Side-chain replacements in a nanobody against a bacterial VOC family protein

The target is a bacterial VOC family protein, or possibly one domain of it: MDPRPALAIGHVSLRVSDVARAAAFYEALGLRPVMKSPGLAICELRGGTHLMLFRARGTPRKGPVRSFDFMVDDVEAFRAQLAAAGLAPADLRDDARGGHRYFEVTDPDGHALTVFSSHTSGRPV

The starting nanobody, numbered sequentially along its chain: EVQLVESGGGLVQAGGSLRLFCAASGFTVSEYIIAWLRQAPGKRREWVALISSKGILNYADSVKDRFTISRDNAKNTVSLQMNSLKPEDTAIYFCARIDNNKITLWGQGTQVTVSS

In silico complex, binder last:
């Protein structure tokens, strides 16, 4: 039996201009809402990682999120689902170096989130 | 049994038009996301267009303003009007049903060949 590592990522975070609006976006993306307050929302990812949405003190930085990304089992179908919900995901692209397919989707503050094809091959992690 | 069957493919000269049809049996197309995909020889399958259950439309950038997806609920079909066709549109065109973040059904595909 291959032992699983003991560590998991517990939290990732973003600074957002409007906590309720951002929380609605990440819920539409498929995260499970856990808690909302005027200064903070918490949304849960598959596997139990929390996305912390902190109210920004200034203007949030636009552009690619470099500190984390998302993975889904079927990136084609997931992109279609987001497009059907009106979230305007970018076209799928190939990452020739890593063998992944991926796309970006942009939140209301201009954070560009990357969604990759799964590297788990269906294995429980 | 549930099925998707594509039709309307063929050979057409560049600049021409074709209309593809995707006929569903065993389920109601308006209850699902229905998409058109295509695959050219030696290339990965790519998205072309989709229509959601609520009528939201989305198009690949390469076909935007040339292709139109529509749904006929009475005939239980989804169609793809393809105008201003280019040789790079040559591919097998498939329709697919998407539900719950998965492609749950594929058609057999219909060949579209655009000659220069």

All structures and binding outcomes here are computed predictions, untested by experiment.

With serine in place of Ile98, alanine in place of Asn101 and threonine in place of Lys102, all in the binder's CDR3, the modelled complex seems far more loosely bound than the starting design, the initial reference. Ile98 lies against target Ala80, Asn101 meets Phe78 and makes a backbone hydrogen bond to Gln81, and Lys102 grazes Asp74 and Ala77. The variant has no reliable placement, leaving the cause unclear.

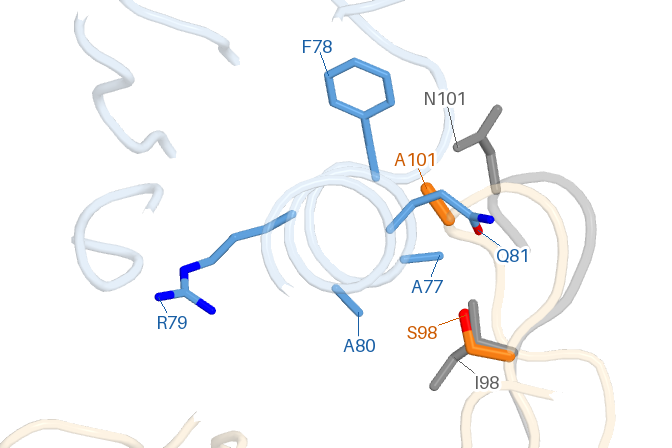
Alanine for Asn101 and serine for Ile98 are overlaid on the reference pose near target Phe78, Ala80 and Gln81, with old side chains gray, new ones orange and target residues blue. Throughout, dashed lines are the polar contacts of just the one model drawn; the text follows the consensus of the predictions, so the two can differ.

Consider isoleucine in place of Leu57, serine in place of Ile98 and tyrosine in place of Ile103. Predicted affinity is lowered. In the reference, Leu57 of CDR2 makes no lasting contact and Ile103 of CDR3 only brushes target Asp74, Glu76 and Ala77. Losing Ile98's nonpolar contact may matter here, but the variant's position is too uncertain to tell.

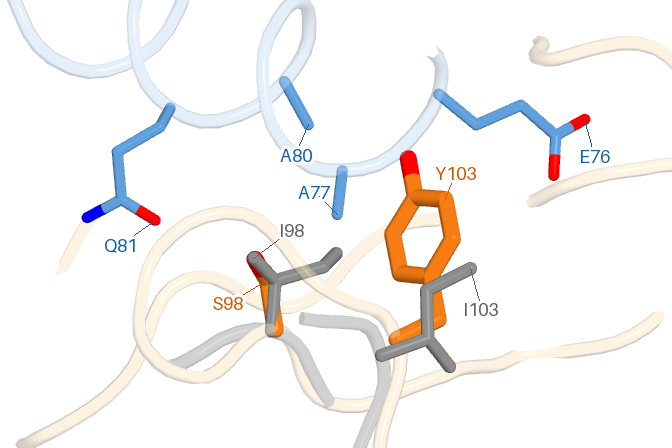
Tyrosine for Ile103 and serine for Ile98 are overlaid on the reference pose near target Glu76, Ala77 and Ala80.

For valine in place of Asn58 and serine in place of Asn101, computed binding strength is far below the reference. These asparagines rest on target Ala83 and on Phe78 and Gln81, respectively. Both ends of the helical contact change together, and no dependable pose emerges to separate the effects.

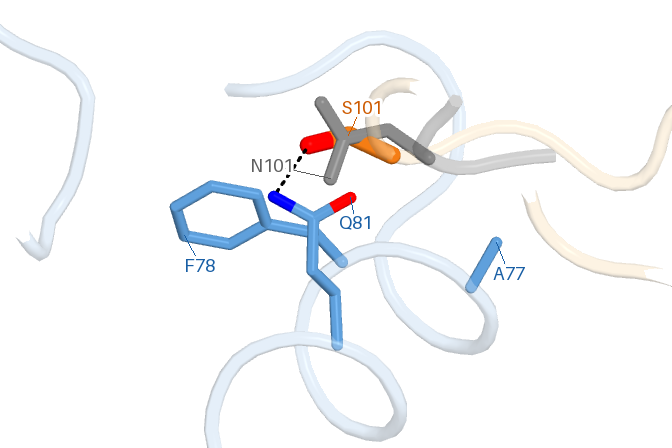
Serine replaces Asn101 near target Ala77, Phe78 and Gln81.

Phenylalanine in place of Leu50, valine in place of Ile98 and leucine in place of Ile103: predicted binding deteriorates sharply. Leu50, in CDR2, sits against target Ala80 and Ala84. Such short side chains let a binder come close to the helix, so a ring may crowd the fit, though the variant's geometry is unresolved.

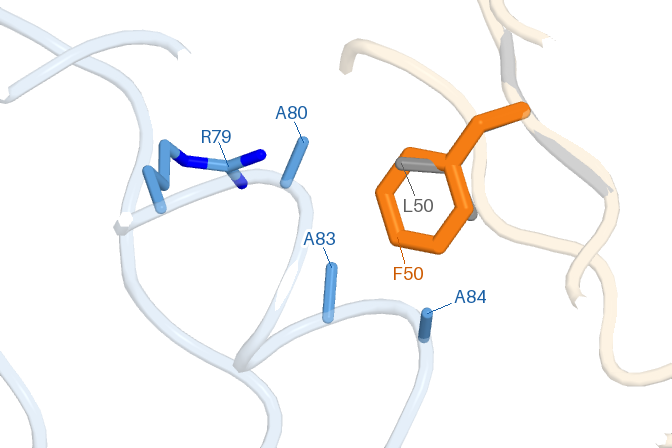
Phenylalanine for Leu50 is overlaid on the reference pose near target Ala80, Ala83 and Ala84.

Modelling glycine in place of Ser52 and tyrosine in place of Ile103 suggests better binding. The tyrosine settles against target Glu76 and Ala77, which isoleucine scarcely reached. Glycine gives up most of serine's contact with Ala84, while binder Leu50 gains Ala83. A broader side chain at one end and more room at the other may seat the helix better. This variant becomes the reference.

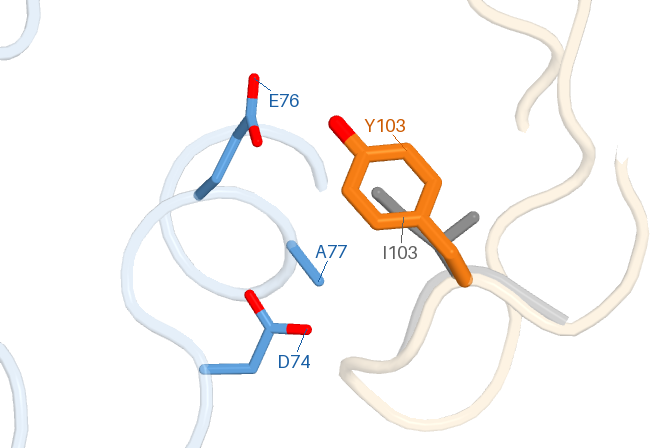
Tyrosine replaces Ile103 near target Asp74, Glu76 and Ala77.

Valine in place of Leu50, alanine in place of Asn101 and threonine in place of Lys102 are expected to improve binding. Valine keeps target Ala83 and Ala84 but releases Ala80, and threonine only skims Ala77. Alanine retains Phe78 and the hydrogen bond to Gln81, which, being made by the backbone, needs no amide side chain. Binder Tyr103 gains a hydrogen bond to Glu76, while Trp47 and Asn58 lose Arg79. All three replacements are carried forward, including two that fared badly in the first variant.

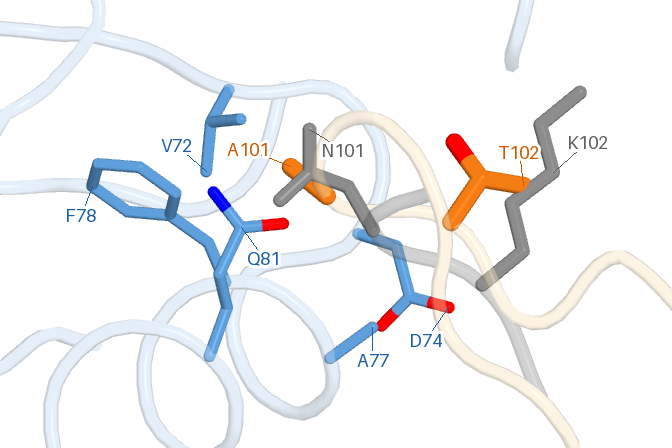
Alanine replaces Asn101 and threonine replaces Lys102 near target Asp74, Ala77, Phe78 and Gln81.

With valine in place of Ile56 and glycine in place of Asp99, the predicted complex seems more loosely bound. In CDR2, Ile56 covers target Ala84, Ala85 and Gly86 at the helix's end, whereas valine reaches only Ala84. Binder position 99 stays marginal to Gln81. Lost packing is a plausible cause, although glycine could also loosen CDR3.

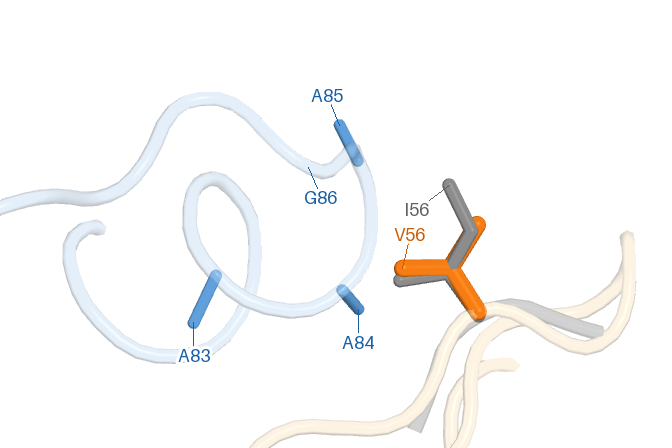
Valine replaces Ile56 near target Ala84, Ala85 and Gly86.

Consider tyrosine in place of Val50, methionine in place of Thr102 and asparagine in place of Tyr103. Computed affinity falls steeply, and no trustworthy pose results. Thr102 contributes little contact, but the other replacements put a ring against target Ala83 and Ala84 and remove the one at Glu76 and Ala77. Either could be costly.

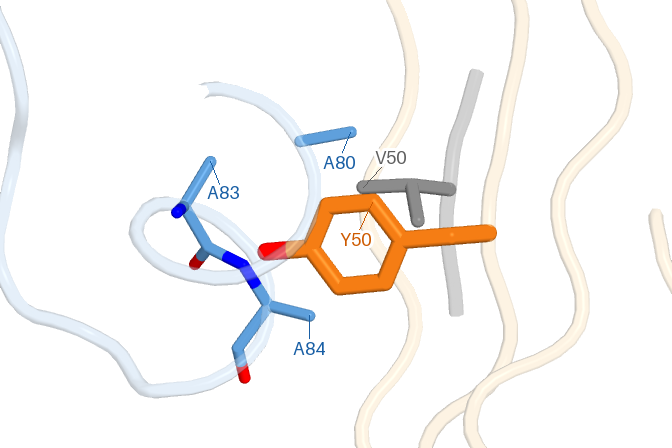
Tyrosine replaces Val50 near target Ala80, Ala83 and Ala84.

Predicted binding strength with leucine in place of Val50 and alanine in place of Tyr103 is much lower. Leucine regains target Ala80, but alanine loses the hydrogen bond to Glu76 and hardly reaches Asp74 and Ala77. Since earlier references accommodate leucine, the missing tyrosine is the likelier cause.

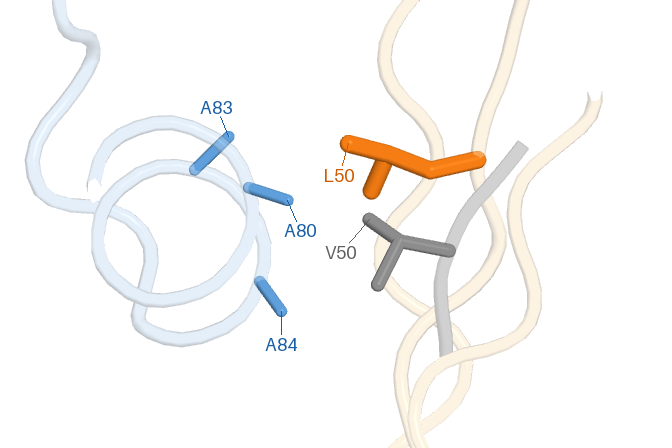
Leucine replaces Val50 near target Ala80, Ala83 and Ala84.

Isoleucine in place of Leu57 and serine in place of Ile98: modelled binding improves. Position 57 still has no lasting contact, while serine trades packing on target Ala80 for a hydrogen bond to Gln81. The binder shifts, moving Ile33 from Gln81 to Ala85, bringing framework Trp47 onto Ala77 and Ala80, and drawing Arg44 away from the like-charged target Arg101.

This variant becomes the reference. Both replacements appeared with Tyr103 in the second variant, so their value evidently depends on the changes since made at binder positions 50, 52, 101 and 102.

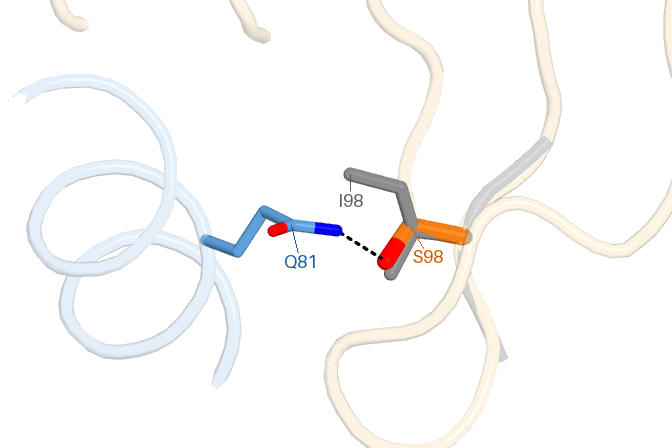
Serine replaces Ile98 beside target Gln81, with the old binder overlaid on the new pose.

Modelling asparagine in place of Ser53 and leucine in place of Asn58 suggests essentially unchanged binding. In CDR2, position 53 stays at the fringe of target Ala84, and leucine adds Ala83 to asparagine's contact with Ala80. The extra nonpolar contact brings no evident gain, and the reference stands.

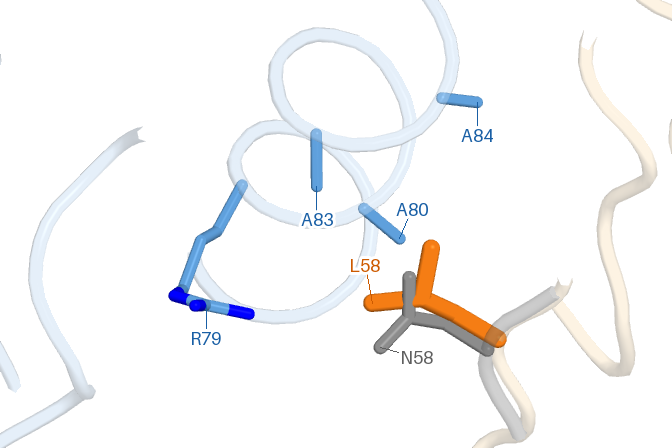
Leucine replaces Asn58 near target Ala80 and Ala83.

Isoleucine in place of Val50 and glutamate in place of Ser98 are expected to weaken binding greatly. Val50 now fits against target Ala80 and Ala84, and Ser98 bonds to Gln81. A long, charged side chain may be hard to bury there, but without a credible pose the isoleucine cannot be excluded as a cause.

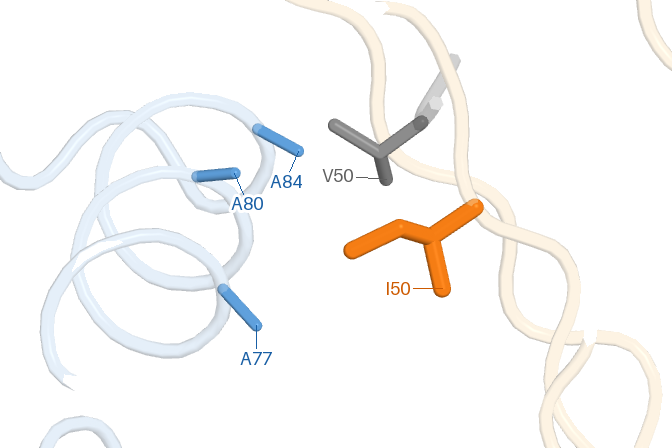
Isoleucine replaces Val50 near target Ala77, Ala80 and Ala84.

With leucine in place of Ile56, proline in place of Ser98 and phenylalanine in place of Tyr103, the computed complex seems far more loosely bound and has no clear pose. In the reference, Ile56 lies on target Ala83 and Ala84, and Tyr103 now rests on Gln81. Proline removes serine's hydrogen-bonding hydroxyl and constrains the backbone, which may contribute.

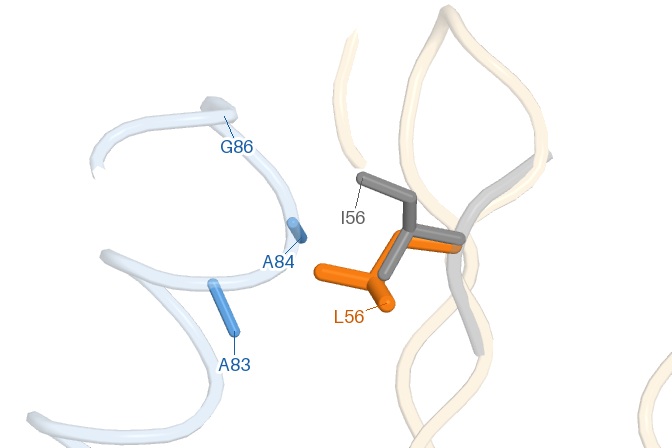
Leucine for Ile56 is overlaid on the reference pose near target Ala83, Ala84 and Gly86.

Consider asparagine in place of Val50, tyrosine in place of Ile56 and serine in place of Asn58. Predicted affinity is lowered. Asparagine hydrogen-bonds to the backbone of target Ala80 but loses Ala84, tyrosine exchanges Ala83 for Gly86, and serine keeps Ala80. The new bond may not repay the cost of stripping water from an amide on this nonpolar surface.

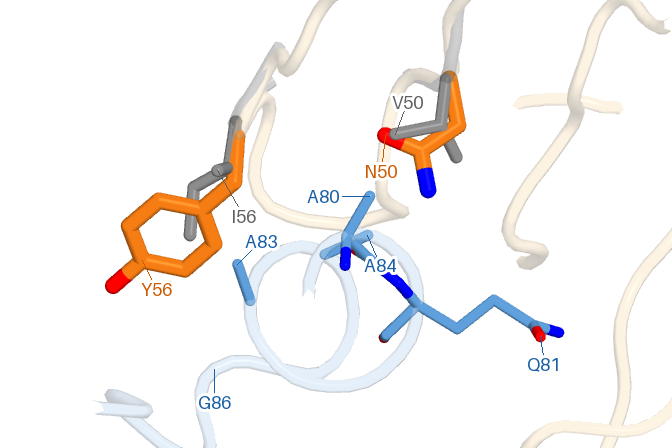
Tyrosine replaces Ile56 and asparagine replaces Val50 near target Ala80, Ala83, Ala84 and Gly86.

For serine in place of Gly52, aspartate in place of Asn58 and valine in place of Ser98, computed binding strength is far lower. Serine meets target Ala84, aspartate lies on Ala83 instead of Ala80, and valine cannot keep the hydrogen bond to Gln81. The binder shifts, with Trp47 leaving Ala77 and Ala80 and Ile33 returning to Gln81. Its Arg44 forms a salt bridge with target Asp94 but again approaches Arg101. Undoing the earlier repositioning probably contributes to the loss.

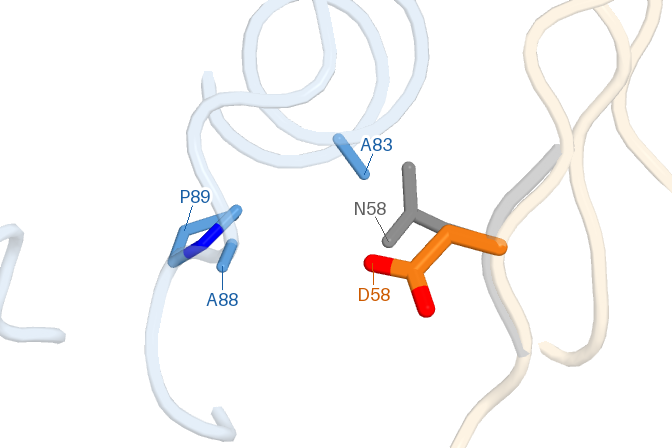
Aspartate replaces Asn58 near target Ala83, Ala88 and Pro89, with the old binder overlaid on the new pose.

Leucine in place of Asn58 and glutamate in place of Asp99: predicted binding holds roughly steady. Leucine again spans target Ala80 and Ala83, neither acidic residue makes lasting contact, and binder Ala101 loses Leu29. The reference is retained.

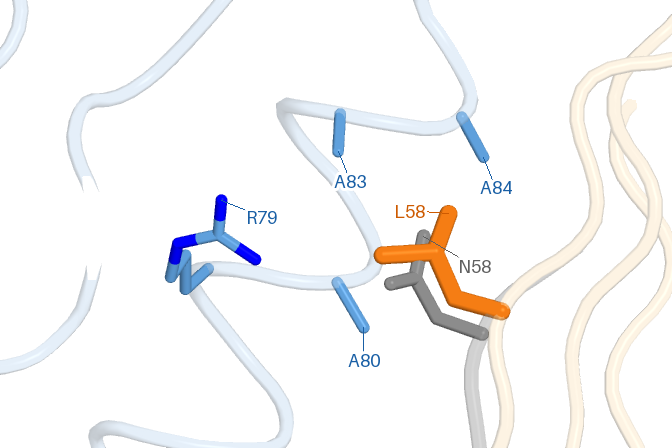
Leucine replaces Asn58 near target Arg79, Ala80, Ala83 and Ala84.

The best design carries Val50, Gly52, Ile57, Ser98, Ala101, Thr102 and Tyr103. It is predicted to bind far better than the start, with moderate confidence in its interface.

Its sequence is: EVQLVESGGGLVQAGGSLRLFCAASGFTVSEYIIAWLRQAPGKRREWVAVIGSKGIINYADSVKDRFTISRDNAKNTVSLQMNSLKPEDTAIYFCARSDNATYTLWGQGTQVTVSS

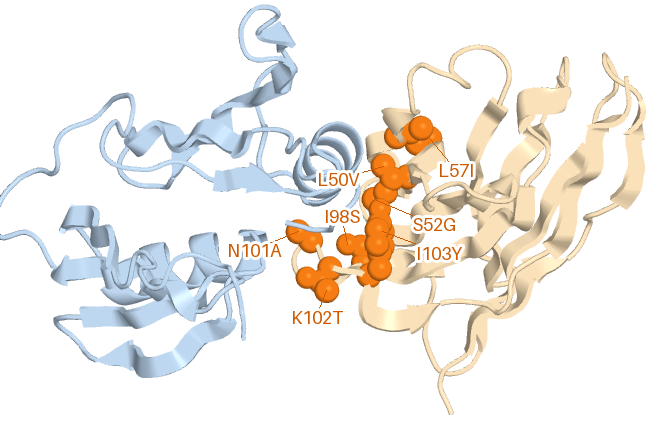
The final complex shows the target in pale blue, the binder in pale orange and side chains that differ from the start as orange spheres.

The predictions favor a binder that fits closely along the target's alanine-rich helix, from Glu76 to Ala85. Binder Ile33, Trp47, Val50 and Ile56 supply nonpolar cover for the alanines, with glycine leaving room at 52 and either asparagine or leucine serving at 58. Target Gln81 takes hydrogen bonds from Ser98 and the Ala101 backbone, and packing from Tyr103. Ala101 also meets target Leu29 and Phe78, while binder Asn100 reaches Glu27 and Ala28.

The predictions discourage rings or a polar amide at binder position 50, a shorter side chain at 56, small residues at 103 and, once the neighbors suit serine, giving it up at 98. Every replacement was tried alongside others, so these preferences are inferences that depend on the surrounding sequence.